# Mutations in an antibody Fv modelled against a plasmid stabilization protein

Target, a plasmid stabilization system protein from Sphingobacteriaceae: MYNIRFHPAAETEYLEAYQWYEERLEGLGQRFSHAVEKQISLISKKPEQYQLKKRDCRESKVEVFPYIIVFKMYPERNEILITAIFHTSRKPVKKFRK

Starting Fv: VH: QVQLVQSGAEVKKPGASVKVSCKASGYNFQNYPMHWVRQAPGQGLEWMGYIYPHNGNTKYAQNFQDRVTMTRDTSISTAYMELSRLRSDDTAVYYCARPLLPLILGGPLYYWGQGTTVTVSS VL: DIVMSQSPSSLSASVGDRVTITCKSSQSLLYSGGTNDYLAWYQQKPGKSPKLLIYWAKLLQSGVPDRFSGSGSGTDFTLTISSLQPEDFATYYCQQSLDPLTFGQGTKLEIK

The site comprised a helical face running from Pro8 to Gln19, together with strand residue Phe6, loop residue Glu26, and helical Glu37 and Ile40. Antibody residues are marked HC (heavy chain) or LC (light chain) and numbered sequentially along each chain; unmarked residues belong to the target. All structures were predicted, and outcomes came from comparing the computed interfaces, not from experiment.

## LC N36K + LC Y38N

In the starting design, LC Asn36 grazed Glu16 and LC Tyr38 grazed Glu11. With lysine and asparagine in their places, the mutant ranked about the same and was set aside. LC Lys36 formed a salt bridge with Glu16, but LC Thr35 lost its hydrogen bond to that residue, possibly cancelling the gain.

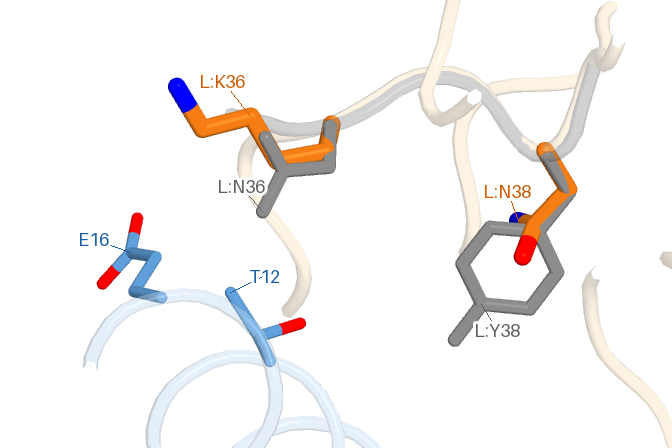
LC N36K + LC Y38N near Thr12 and Glu16, with old side chains gray, new ones orange and target residues blue. Here and below, any dashes link polar atoms that lie close in one sampled model; the text counts only contacts that most of the models share.

## HC N57E + LC K58Y

Neither HC Asn57 nor LC Lys58 touched the target consistently. Changing them to glutamate and tyrosine was expected to help, and the mutant became the current lead. The new residues made no steady contact either, so contacts did not explain the gain.

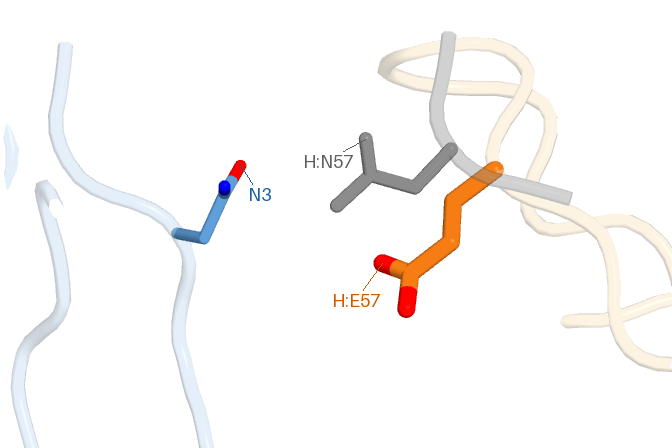
HC N57E near Asn3.

## HC N55H + HC P102V

Histidine replaced HC Asn55, which hydrogen-bonded to Asn3, and valine replaced HC Pro102, which lay against Tyr14, Ser33 and Glu37. The mutant ranked far worse and was dropped. It could not be placed reliably on the target. Proline's rigid ring may have shaped CDR-H3, although the two effects were not separated.

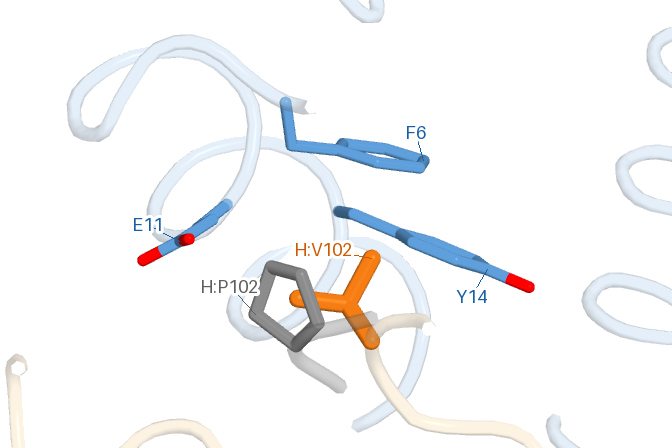
HC P102V with Phe6, Glu11 and Tyr14.

## HC N28T + HC I104V + LC L60F

HC Ile104 nestled against Phe6, Glu11 and Tyr14, while HC Asn28 brushed Glu37 and LC Leu60 brushed Gln19. The three mutations made little difference and were not kept. HC Val104 retained the same partners, suggesting that a smaller branched side chain sufficed, and LC Phe60 gained a backbone hydrogen bond to Gln19.

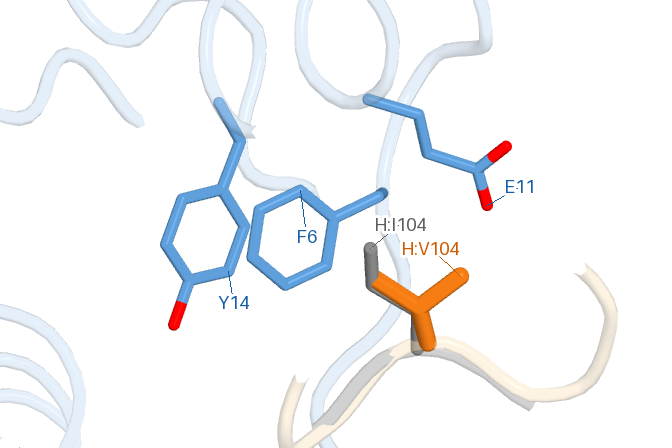
HC I104V with Phe6, Glu11 and Tyr14.

## HC N31L + LC N36I

Two asparagines became aliphatic: HC Asn31, hydrogen-bonded to Glu37, and LC Asn36, in light contact with Thr12 and Glu16. This mutant ranked better and took over as the current lead. LC Ile36 packed against Leu15, a plausible hydrophobic match. HC Leu31 rested on Glu37, which now hydrogen-bonded to HC Tyr32, while HC Asn28 bonded to Ser41. Either mutation could have driven the gain.

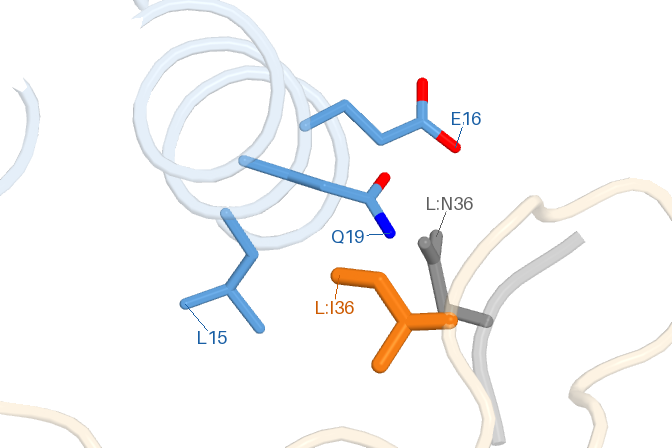
LC N36I with Leu15, Glu16 and Gln19.

## HC P33Y + LC G34A + LC Y38F

HC Pro33 had no steady partner, LC Gly34 skimmed Glu16, and LC Tyr38 lay on Leu15. Together the mutations were expected to help, and all were carried forward. LC Ala34 packed against Glu16, LC Phe38 stayed on Leu15, and HC Tyr33 made no lasting contact. LC Tyr31 gained a hydrogen bond to Glu11 and HC Leu31 reached Ile40, so a closer fit may have outweighed hydrogen bonds lost by LC Thr35.

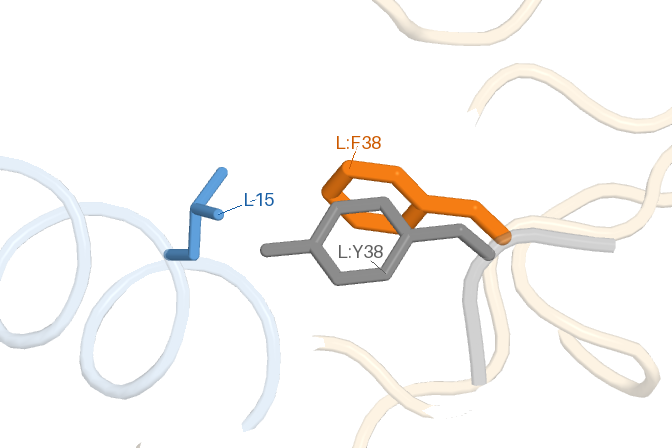
LC Y38F beside Leu15.

## LC Y31L + LC L59N

LC Tyr31 hydrogen-bonded to Glu11 and covered Glu11, Thr12 and Leu15; LC Leu59 leaned on Glu22. Substituting leucine and asparagine gave a mutant that ranked far worse than the current lead. LC Leu31 held none of those contacts, while LC Asn59 hydrogen-bonded to Gln19. Losing the tyrosine's ring and hydroxyl was a likely cost.

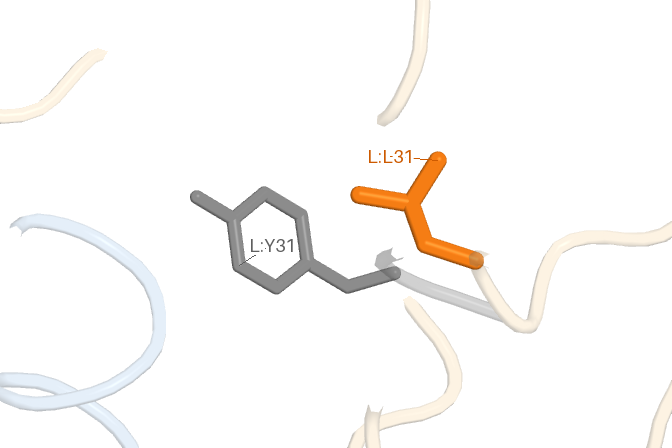
LC Y31L, with no target residue close enough to be drawn.

## HC Y32Q + HC H54V

HC Tyr32 packed against Glu37 and hydrogen-bonded to it. HC His54 lay along Met1, Tyr2 and Asn3, bonding to the Asn3 backbone. Glutamine and valine left the ranking essentially level and were not adopted. HC Gln32 preserved the Glu37 bond, whereas HC Val54 touched only Asn3, suggesting that the histidine's other contacts were dispensable.

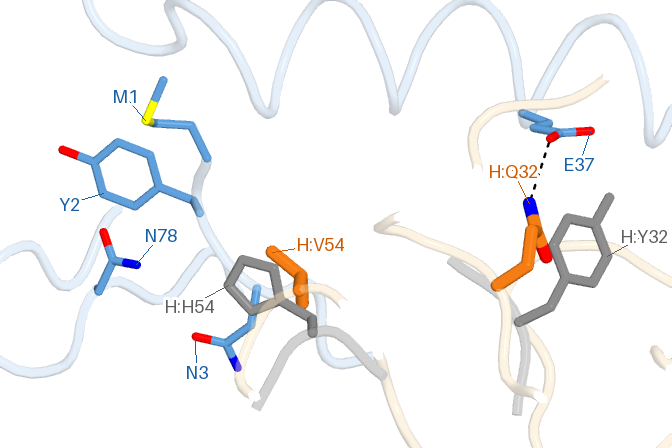
HC H54V + HC Y32Q with Met1, Tyr2, Asn3 and Glu37.

## HC Y32H + HC H54F + LC L59K

These mutations again replaced HC Tyr32 on Glu37 and HC His54 at the target's N-terminus, along with LC Leu59 on Glu22. The combination was expected to hurt and was discarded. HC His32 kept the Glu37 bond and HC Phe54 spanned Met1 to Ile4, but LC Lys59 only grazed Glu22 and Glu23. CDR-H3 lost packing against Ile4, Phe6 and Ile40, which may explain the decline.

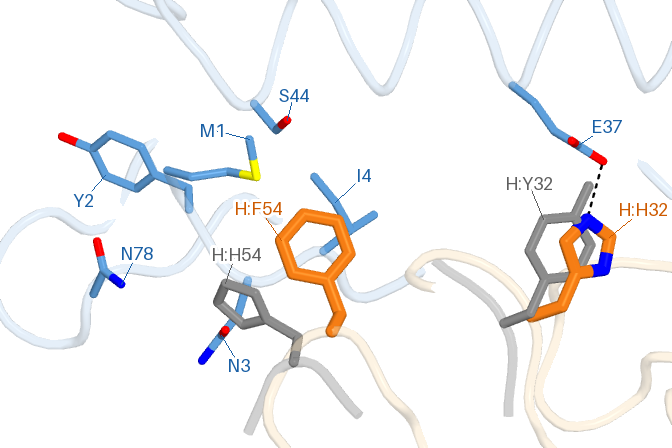
HC H54F + HC Y32H with Met1 to Ile4 and Glu37.

## LC Y58H + LC Q61P

By now LC Tyr58 hydrogen-bonded to Gln19 and Glu23, while LC Gln61 brushed Glu26 and Gln30. With histidine and proline, the mutant roughly tied with the current lead, which stayed. LC His58 retained the Glu23 bond, perhaps enough at this polar edge, and LC Pro61 still brushed Glu26.

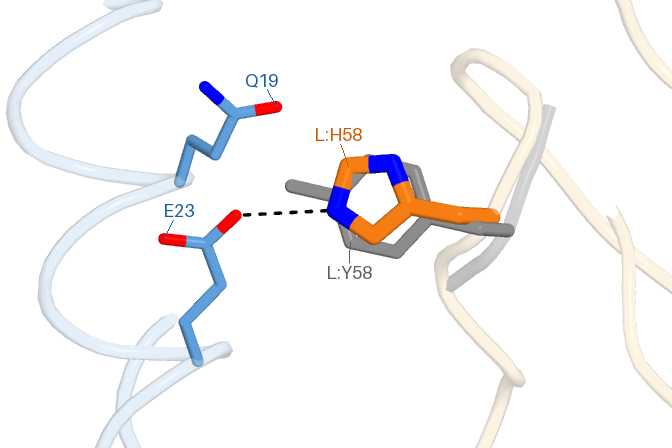
LC Y58H with Gln19 and Glu23.

## HC Y27R + LC Y55Q

Arginine replaced HC Tyr27, which scarcely reached Glu37, and glutamine replaced framework residue LC Tyr55, which packed against Tyr18 and hydrogen-bonded to it. The pair was expected to hurt greatly and was rejected. The antibody shifted, LC Gln55 lost Tyr18, and CDR-H1 contacts with Glu37, Ile40 and Ser41 disappeared. The aromatic pairing with Tyr18 may have helped set the orientation.

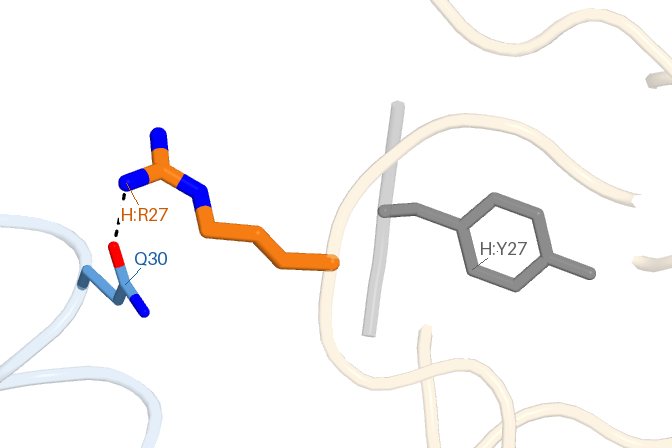
HC Y27R near Gln30.

## HC Y32M + HC L101W

HC Tyr32 bonded to Glu37, and HC Leu101 sat against Tyr14 and Tyr18. The version with methionine and tryptophan ranked worse, leaving the current lead in place. HC Met32 touched Glu37 without a hydrogen bond, and HC Trp101 added Leu15. The bulky indole may have displaced HC Leu103, which left Ile4 and Ile40 for Glu11, Tyr14 and Leu15.

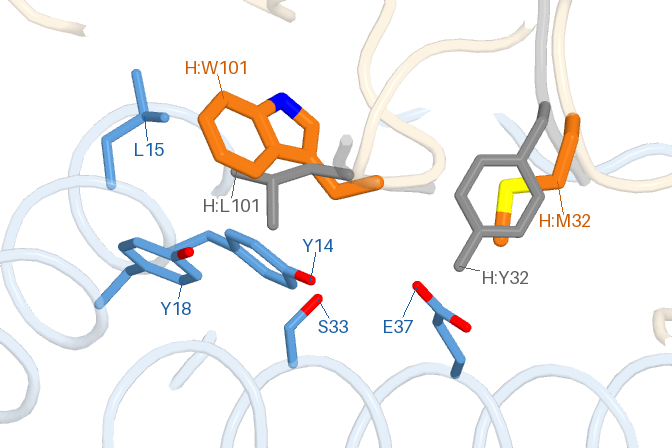
HC L101W + HC Y32M with Tyr14, Leu15, Tyr18 and Glu37.

## HC L103D + LC I36R

Charged residues replaced HC Leu103, which lay among Ile4, Phe6 and Ile40, and LC Ile36, which contacted Leu15 and Gln19. The result ranked far worse and was dropped. In a shifted pose, HC Asp103 retained only Phe6, and LC Arg36 formed a salt bridge with Glu16. A carboxylate probably suited this hydrophobic patch poorly, since burying a charge strips away its water.

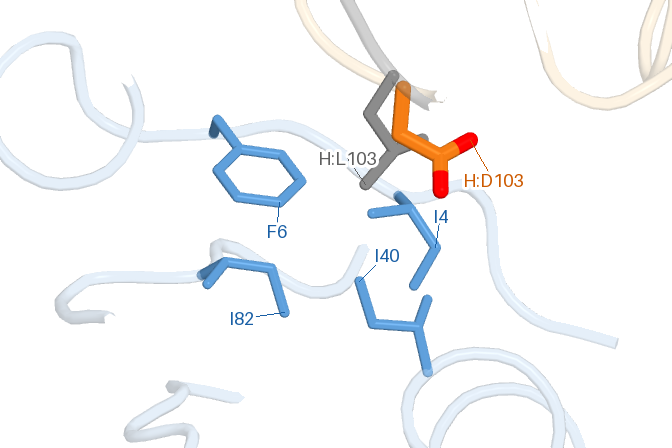
HC L103D with Ile4, Phe6, Ile40 and Ile82.

## HC L31R + HC L103I + LC Y31Q

HC Leu31 touched Ile40, HC Leu103 occupied the patch around Phe6, and LC Tyr31 engaged Glu11, Thr12 and Leu15. Mutating all three was expected to hurt severely, and none was kept. The antibody moved, and no new side chain found a steady partner. Disturbing several anchors at once probably caused the fall, with individual shares unknown.

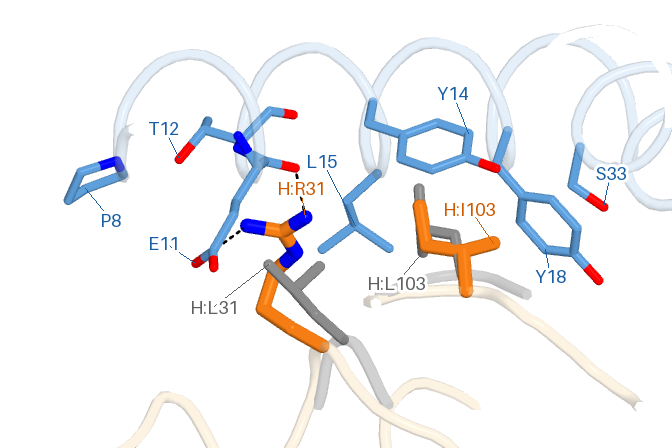
HC L103I + HC L31R with target residues including Glu11, Tyr14, Leu15 and Tyr18.

## HC H54G + LC L60R

Glycine replaced HC His54, which lay along Met1 to Asn3, and arginine replaced LC Leu60, which had no steady contact. Ranking better, this mutant became the current lead. HC Gly54 merely grazed Asn3 and LC Arg60 grazed Glu22 and Glu26; HC Leu31 gained Ile4, while HC Leu103 lost Ile40. Relief of crowding or attraction to the acidic edge might have contributed, but the contacts did not settle this.

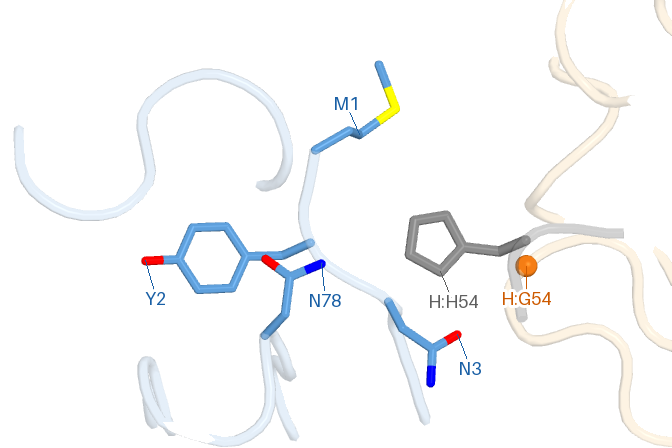
HC H54G with Met1, Tyr2, Asn3 and Asn78.

## HC L31F + LC G33S + LC Y58R

HC Leu31 rested on Ile4 and Ile40, LC Gly33 skimmed Thr12 and Glu16, and LC Tyr58 bonded to Gln19 and Glu23. No clear change in rank followed, so the current lead stood. HC Phe31 additionally reached Ser41 and Ser44, and LC Arg58 formed a salt bridge with Glu23. Losses elsewhere, including the bond from HC Asn28 to Ser41, may have offset these gains.

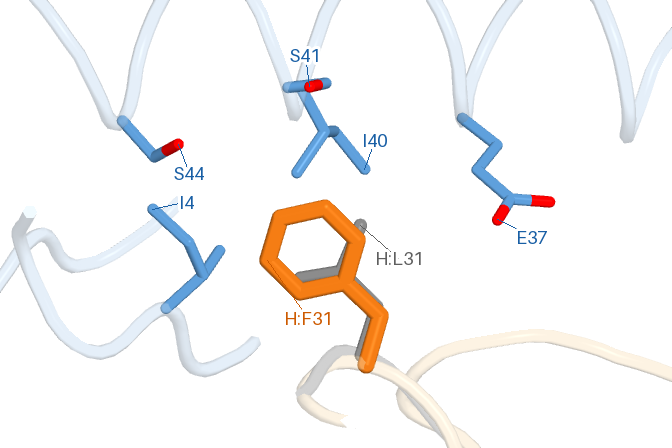
HC L31F with Ile4, Glu37, Ile40, Ser41 and Ser44.

## HC Y52W + LC W56I + LC L59T

HC Tyr52 hydrogen-bonded to the Ile4 backbone, LC Trp56 spanned Leu15, Tyr18 and Gln19, and LC Leu59 met Glu22. The triple mutant ranked far worse and was discarded. In its altered pose, HC Trp52 had no steady partner, LC Ile56 kept only Leu15, and LC Thr59 touched Gln19. Removing the tyrosine hydroxyl, the broad indole surface or both plausibly loosened the fit.

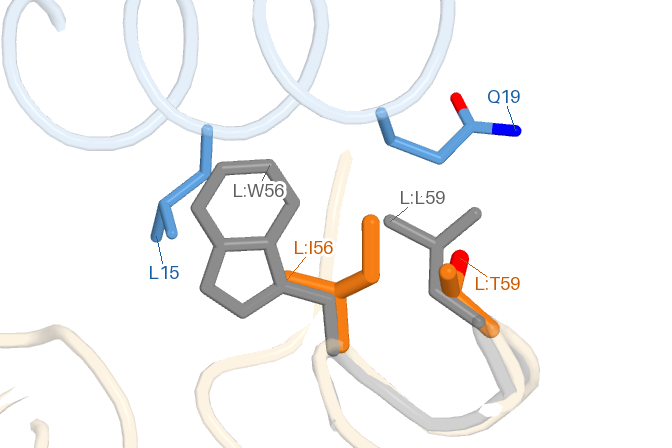
LC W56I + LC L59T with Leu15 and Gln19.

## Final design and what the target favored

The best design carried HC N31L + P33Y + H54G + N57E and LC G34A + N36I + Y38F + K58Y + L60R. It ranked far better than the start, with a confidently predicted interface.

Final Fv: VH: QVQLVQSGAEVKKPGASVKVSCKASGYNFQLYYMHWVRQAPGQGLEWMGYIYPGNGETKYAQNFQDRVTMTRDTSISTAYMELSRLRSDDTAVYYCARPLLPLILGGPLYYWGQGTTVTVSS VL: DIVMSQSPSSLSASVGDRVTITCKSSQSLLYSGATIDFLAWYQQKPGKSPKLLIYWAYLRQSGVPDRFSGSGSGTDFTLTISSLQPEDFATYYCQQSLDPLTFGQGTKLEIK

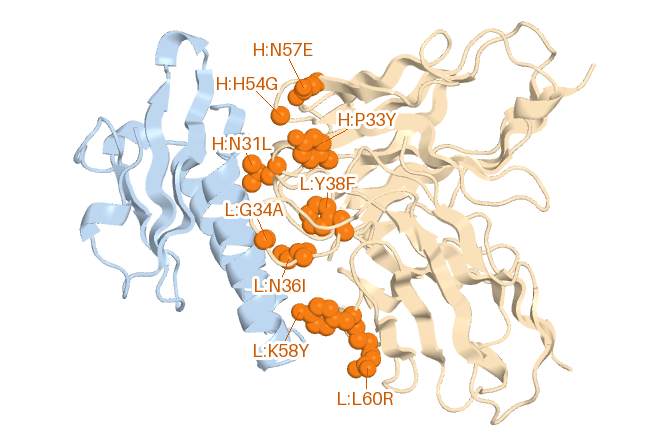
The final complex, with the target pale blue, the antibody pale orange and mutated side chains as orange spheres.

Because mutations always came in groups, preferences at single positions remained inferences. The predictions favored a hydrophobic core: HC Leu101, HC Pro102, HC Leu103 and HC Ile104 over Ile4, Phe6, Tyr14 and Tyr18, supported by HC Leu31 on Ile40 and LC Ile36 on Leu15. They also favored aromatics along the helix, namely LC Tyr31 at Glu11, LC Tyr55 at Tyr18 and LC Trp56 across Leu15, Tyr18 and Gln19. Around this core, they favored hydrogen-bond donors at HC 32 for Glu37, HC 52 for the Ile4 backbone and LC 58 for Glu23, with a small residue at HC 54.

Valine at HC 104 and phenylalanine at HC 31 appeared tolerable. The predictions disfavored combinations that put charge into the hydrophobic patch, enlarged HC 101, replaced HC Pro102 or removed the aromatic anchors. No mutant that added a salt bridge ranked better, suggesting that preserving the packed core mattered more than pairing with the target's glutamates.